# Substitutions in a minibinder against a CHAD domain-containing protein

The target is a CHAD domain-containing protein from Bacteroidota.

Target sequence: MKAVSLKQLKDELTHKSAAELKELCLHLSKFKKENKELLTYLLFESHDEERYILSVKEHVDVLFTEINTKSYFYIRKSVRKILTLTKKYIRYSKKKETEVELLLHFCAKLKEFKPSIKRSPRLQNTFDRQIILIKKAISTLHEDLQYDYQLEIENLLET

Starting binder: SSNMTPREEAEARRALMRGIRKAAEELGMTLDEYVAFLERTAPGEPLARAMIEVQRELRERQQQ

Predicted complex (target, then binder):
Amino acid sequence: MKAVSLKQLKDELTHKSAAELKELCLHLSKFKKENKELLTYLLFESHDEERYILSVKEHVDVLFTEINTKSYFYIRKSVRKILTLTKKYIRYSKKKETEVELLLHFCAKLKEFKPSIKRSPRLQNTFDRQIILIKKAISTLHEDLQYDYQLEIENLLET
Amino acid sequence: SSNMTPREEAEARRALMRGIRKAAEELGMTLDEYVAFLERTAPGEPLARAMIEVQRELRERQQQ
């Protein structure tokens, strides 16, 4: 069975009562954990984006402290999981400033991580790819923010 | 306190820049208009002075 278009969904939802819409939202939240997490963001966190950004950064910090450092194999695996999680949190917000803040934080934590990522071409490539994505996202921001982020990227790339 | 790391200072500055832009937008002002408004109405307020300094510094960098 194929899903209908977003236009068709929009038209049908327009005819629903508030009570019917509430029940649909609750059903979607029970169906999949990410739907529940997205609704949580929209209802409880989207009004304070700065707090959301901070809470995600704190979570990422904890995850980096939990990385098994016995080998670069374990480090790469953990870093990939952290990046996947970070991108999930970015998708909930859809704000470019949040994307830049969270990816830049990830890159800063990865750069300072010991043992150094310089010894792992795969980790260095992961870092470099995120820098490219960050620069693209920055280009859509107000010029005031662009200059500030560009300076931080330059500082991050030194050694 | 001045015990913040350089990155924490940059994060705080960017959060302030986002707040200034949101406040200006809510009032229907440009950033320059909003900063001038703050200078006229609240020149001694610590937050207003921080906002004014951040915007002035950014204008100077953009003009280079």

All structures and binding outcomes here are computed predictions, and none has been checked by experiment.

## Round 1: R14→M/A15→R

What happens when the binder's first helix trades R14 for methionine and gains an arginine next door?

Predicted binding is reduced, so the starting design remains the running best. R14 forms salt bridges with the target's E101, D148 and E152, while A15 rests against target E50. The variant cannot be placed reliably. Methionine cannot pair with acids, and the new arginine apparently does not compensate, though neither substitution is tested alone.

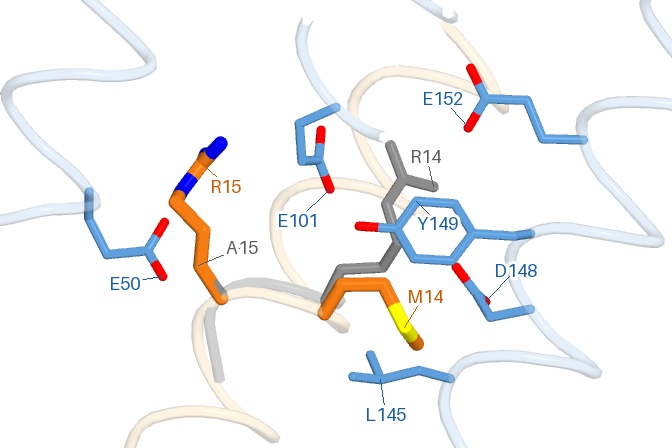
R14→M/A15→R, laid onto the earlier pose near target E50, E101, D148 and E152, with old side chains gray, new ones orange and target residues blue. Dashes in these pictures mark polar contacts in a single prediction; some don't hold up in repeat predictions, and the text doesn't count them.

## Round 2: M17→L/L31→I

How do two exchanges of one hydrophobic residue for another, in the first and second helices, play out?

They improve predicted binding and become part of the running best. M17 lies against the target's D144 and L145, whereas L17 meets D148. L31 only grazes target D144, but I31 settles against H142. Binder R7 also trades its hydrogen bond to target H105 for a salt bridge with E112. A better fit is plausible, but the credit cannot be divided.

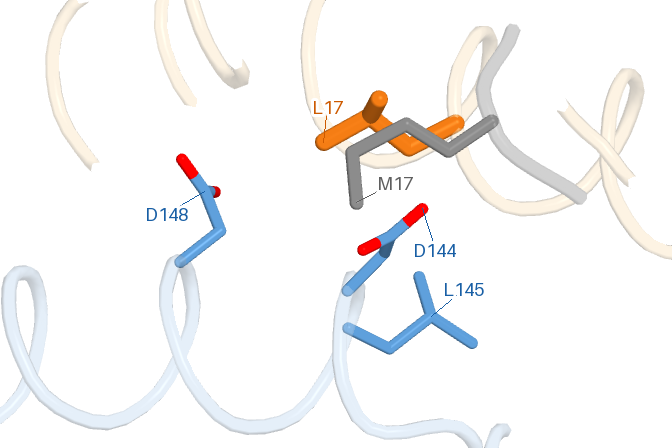
M17→L beside target D144, L145 and D148.

## Round 3: A10→I/E11→Q

What follows from enlarging binder position 10 and neutralizing position 11?

Predicted binding is sharply reduced, and no dependable pose emerges. A10 just brushes the target's E152, so isoleucine may crowd it. E11 forms a salt bridge with target K57 and a hydrogen bond with H105. Glutamine would ease the repulsion from nearby target E101 but give up the salt bridge. Either substitution could be responsible.

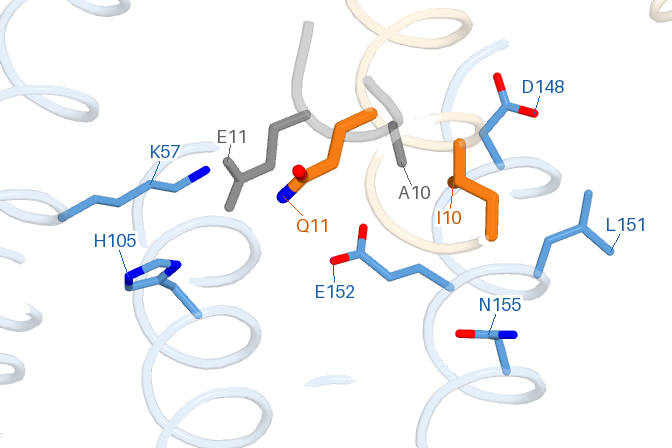
A10→I/E11→Q near target K57, H105 and E152.

## Round 4: L58→E

What does glutamate do in place of L58, in the binder's third helix?

It greatly reduces predicted binding. L58 sits against the target's D144 and Y147, and with E58 the complex is no longer modelled with confidence. The likely reason is that a nonpolar surface suited to the tyrosine ring gives way to a negative charge beside an aspartate.

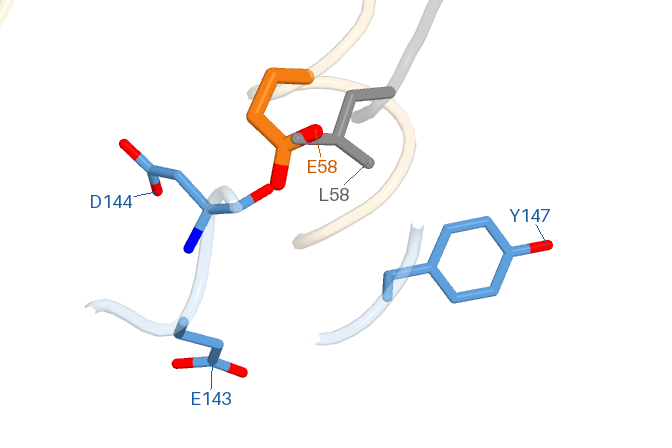
L58→E beside target E143, D144 and Y147.

## Round 5: E57→Q

Does removing the charge at binder position 57 matter?

Predicted binding is essentially unchanged, and the running best keeps E57. Neither side chain in this third-helix position makes a lasting contact with the target, which probably explains the tolerance. Binder R7 regains its hydrogen bond to target H105, without evident benefit.

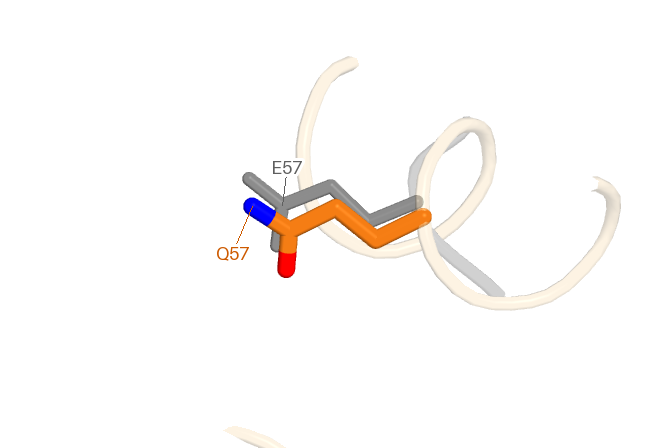
E57→Q, with no target residue close enough to draw.

## Round 6: R7→Q/Q55→K/L58→I

How does the binder fare with one substitution in its first helix and two in its third?

Predicted binding is much reduced, with no trustworthy placement. R7 lies near the target's K109 and pairs with E112, a salt bridge glutamine cannot make. Q55 hydrogen-bonds to target D144, and L58 covers D144 and Y147. Lysine changes the reach and charge of the former, and isoleucine branches closer to the backbone than the latter. Their separate effects are unknown.

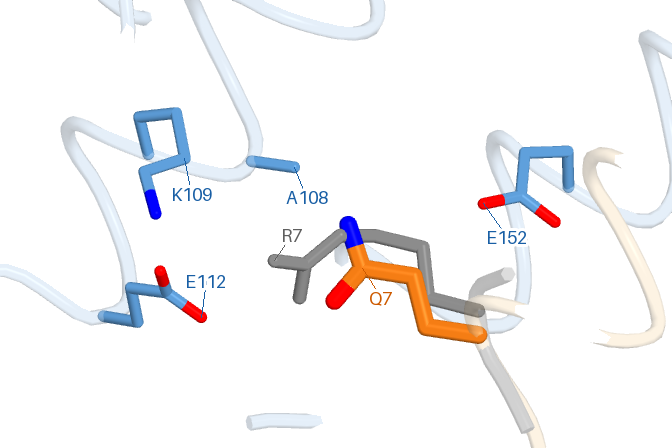
R7→Q near target A108, K109, E112 and E152.

## Round 7: R13→N

What is the effect of asparagine at position 13 of the binder's first helix?

It reduces predicted binding. R13 reaches the target's D148 to form a salt bridge, while the short, neutral N13 holds no steady contact. Binder R14 now leans on D148, but this seems a poor replacement for the lost charge pair.

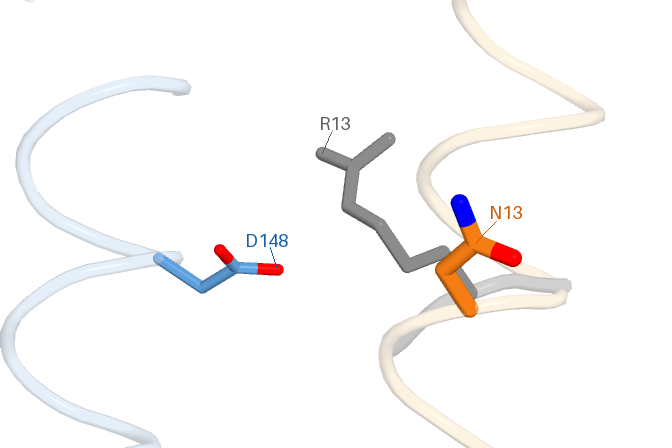
R13→N beside target D148.

## Round 8: A15→K/I31→P/L58→E

What comes of placing lysine, proline and glutamate in the binder's first, second and third helices, respectively?

A large reduction in predicted binding follows, and the pose is uncertain. A15 skims the target's E50, I31 rests on H142, and L58 meets D144 and Y147. Lysine could in principle pair with E50, while proline may distort its helix. Since L58→E is heavily penalized alone, this round says little about the other two.

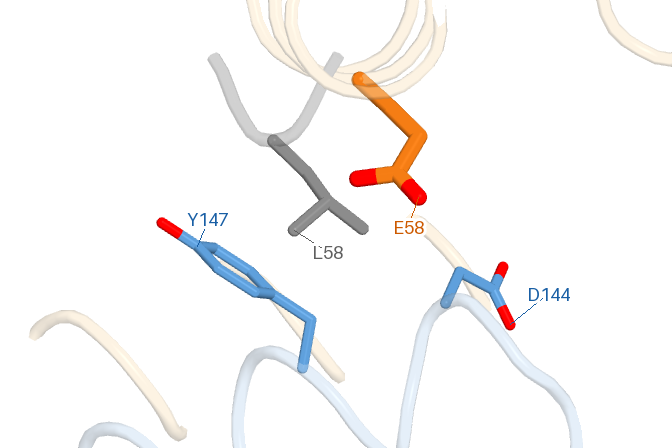
L58→E next to target D144 and Y147.

## Round 9: L17→R/Q62→L

What if binder position 17 gains a charge while position 62 becomes hydrophobic?

Predicted binding is strongly reduced, and the variant finds no convincing pose. L17 lies against the target's D148, and Q62 hydrogen-bonds to D144 while touching Y147. Arginine might seem suited to D148, but it could crowd binder R13, which already pairs with that acid. Leucine cannot keep the hydrogen bond to D144. The round does not separate these possibilities.

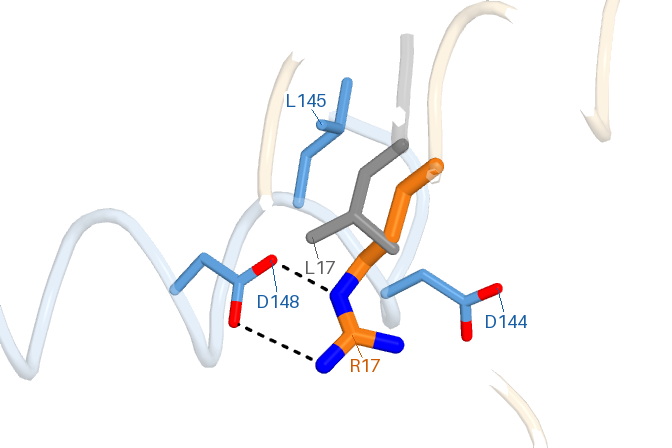
L17→R near target D144, L145 and D148.

## Round 10: Q62→F

How does an aromatic ring do near the end of the binder's third helix?

Predicted binding is reduced. F62 contacts the target's D144 and Y147, the same partners as Q62, but cannot hydrogen-bond to the aspartate. A bulky ring against that charged group may cost more here than it gains from the tyrosine.

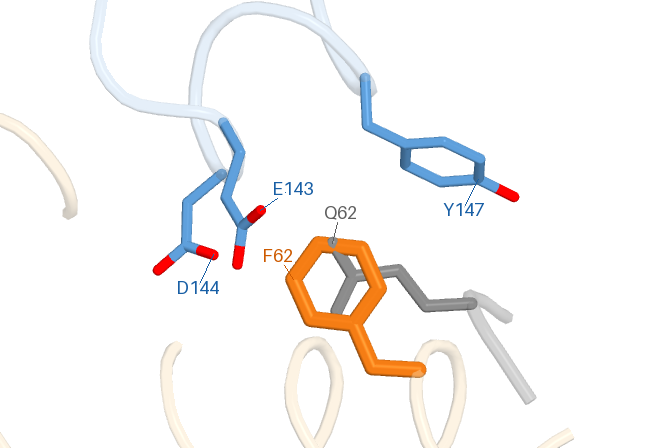
Q62→F beside target E143, D144 and Y147.

## Round 11: R18→A/L58→K/Q62→H

What results from trimming binder R18 while putting lysine and histidine into the third helix?

The three together reduce predicted binding severely, leaving the binding mode unresolved. R18 forms salt bridges with the target's E50 and E101, hydrogen-bonds to Y149 and lies along E97 and L145. Alanine can reproduce little of this. That loss is a plausible cause, but the contacts of L58 and Q62 with target D144 and Y147 are altered too.

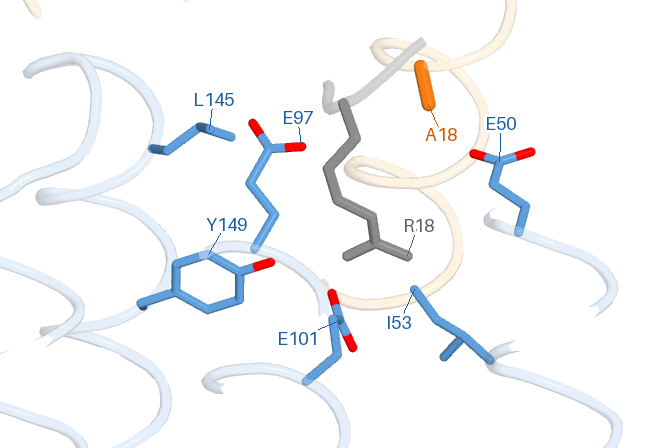
R18→A among target E50, E97, E101, L145 and Y149.

## Round 12: E11→L/R13→F/R14→K

How does the binder's first helix respond to two hydrophobic residues and a lysine?

Predicted binding is far lower, with no reliable pose. E11 pairs with the target's K57, R13 with D148, and R14 with E101 and E152. Leucine and phenylalanine cannot form salt bridges. Lysine keeps the charge but lacks arginine's broad, flat tip for spanning several acids. The combined loss of charge matching probably explains the reduction.

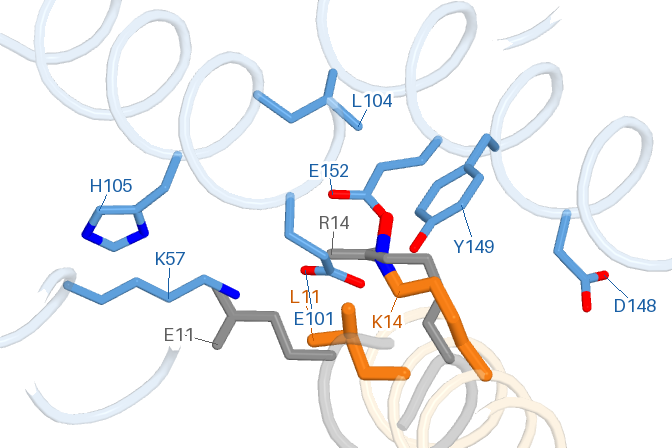
E11→L and R14→K near target K57, E101, H105 and E152.

## Round 13: I31→T

What does threonine do at position 31 of the binder's second helix?

Predicted binding is greatly improved, and T31 joins the running best. I31 rests against the target's H142, whereas T31 hydrogen-bonds to D144. Threonine keeps isoleucine's branching near the backbone but is smaller and carries a hydroxyl. It likely succeeds by giving the aspartate a polar partner, which neither leucine nor isoleucine can do.

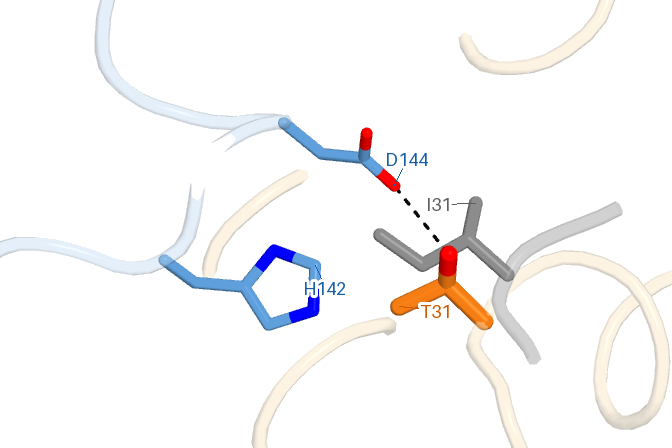
I31→T beside target H142 and D144.

## Round 14: E33→Q/E57→Q/Q62→L

What is the result of neutralizing two binder glutamates and putting leucine at position 62?

Predicted binding is improved, and all three substitutions carry forward. Positions 33 and 57 make no lasting target contact before or after, though removing negative charge may help against an acidic surface. In this running best, Q62 only grazes the target's D144, so it has little to lose, and L62 rests on Y147. That may explain the contrast with rounds 9 and 10, where replacing Q62 costs a hydrogen bond. No single substitution can be credited.

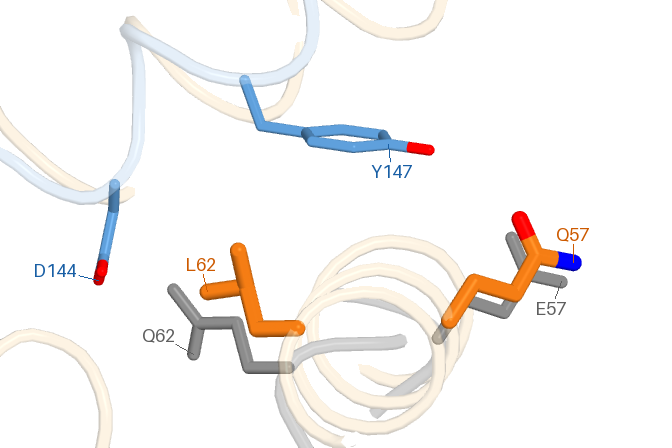
E57→Q and Q62→L, with target D144 and Y147.

## Round 15: E11→R/R61→L/L62→M

What happens when binder position 11 reverses its charge and positions 61 and 62 change with it?

Predicted binding is heavily reduced. E11 forms a salt bridge with the target's K57, whereas R11 brings a like charge close to it. L61 and M62 both keep contact with target Y147, and L61 adds a backbone hydrogen bond to it. Binder R18 and R21 lose packing against target E101 and E97, respectively. Repulsion at K57 is the most visible suspect, though it is not isolated.

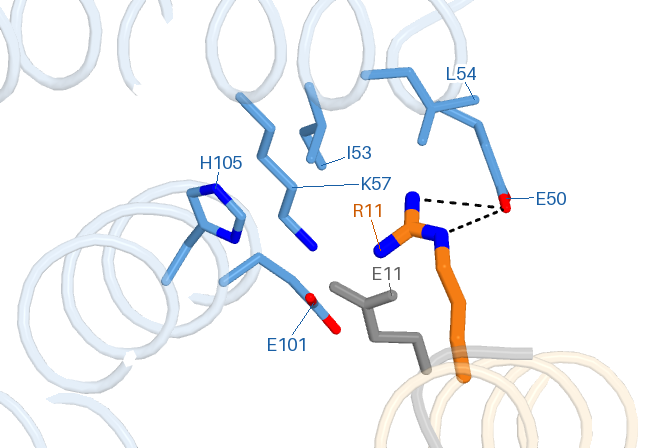
E11→R near target E50, K57, E101 and H105.

## Round 16: R7→Q/R14→N/L17→F

How does the binder do with amides in place of two first-helix arginines and a ring at position 17?

The reduction in predicted binding is large, and no credible pose remains. R7 hydrogen-bonds to the target's H105, R14 pairs with E101 and E152, and L17 lies on D148. Asparagine lacks the length and charge to stand in for R14, and phenylalanine may crowd D148. Every variant replacing R14 fares poorly, but each carries other substitutions.

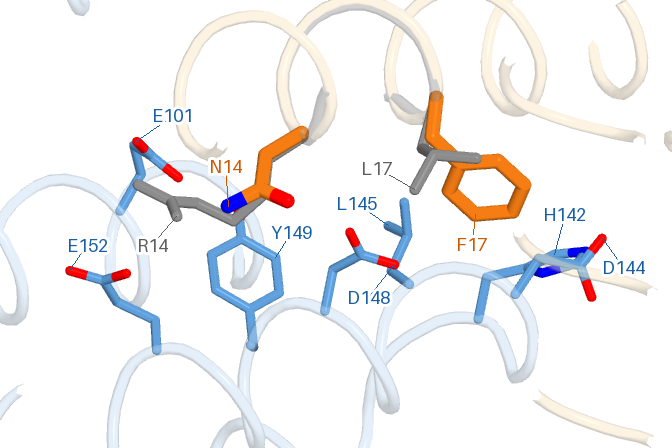
R14→N and L17→F, laid onto the earlier pose near target E101, D148, Y149 and E152.

## Round 17: Q55→R

What does arginine bring to position 55 of the binder's third helix?

It reduces predicted binding by a wide margin. Q55 hydrogen-bonds to the target's D144. R55 forms a salt bridge there instead, but binder R59 loses its own salt bridge to D144. The arginines appear to compete for one aspartate, although this exchange does not fully explain so large a drop.

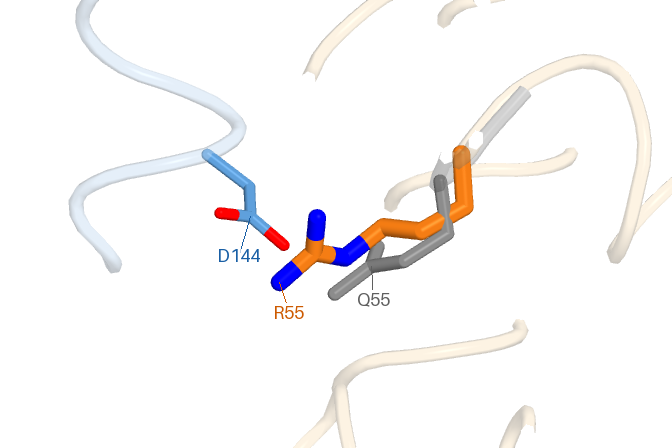
Q55→R beside target D144.

## The best design

The overall best comes from round 14 and differs from the start by M17→L/L31→T/E33→Q/E57→Q/Q62→L. Its predicted binding is greatly improved, and its interface is modelled with confidence.

Final sequence: SSNMTPREEAEARRALLRGIRKAAEELGMTTDQYVAFLERTAPGEPLARAMIEVQRQLRERLQQ

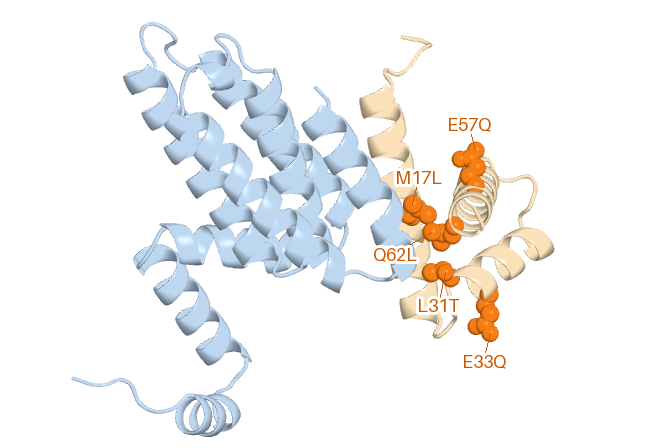
The final complex, with the target pale blue, the binder pale orange and side chains that differ from the start as orange spheres.

## What the target wants from a binder

The predictions favor a first helix whose arginines meet the target's acids: binder R13 at D148, R14 at E101 and E152, R18 at E50 and E101, and R21 at E97. Binder E11 complements target K57, and L17 fits against D148. Of these, only R13 is tested alone.

Around target D144, the favored partners are a small hydroxyl at binder position 31, a neutral amide at 55 and the existing R59. Target Y147 suits nonpolar contact, supplied by binder L58 and L62 alongside R61.

The predictions argue against an acid at binder position 58, a bulky ring at 62, a short neutral residue at 13 and, less certainly, a positive charge at 11. They also disfavor arginine at 55, so even on this acidic surface, added positive charge is not automatically a gain.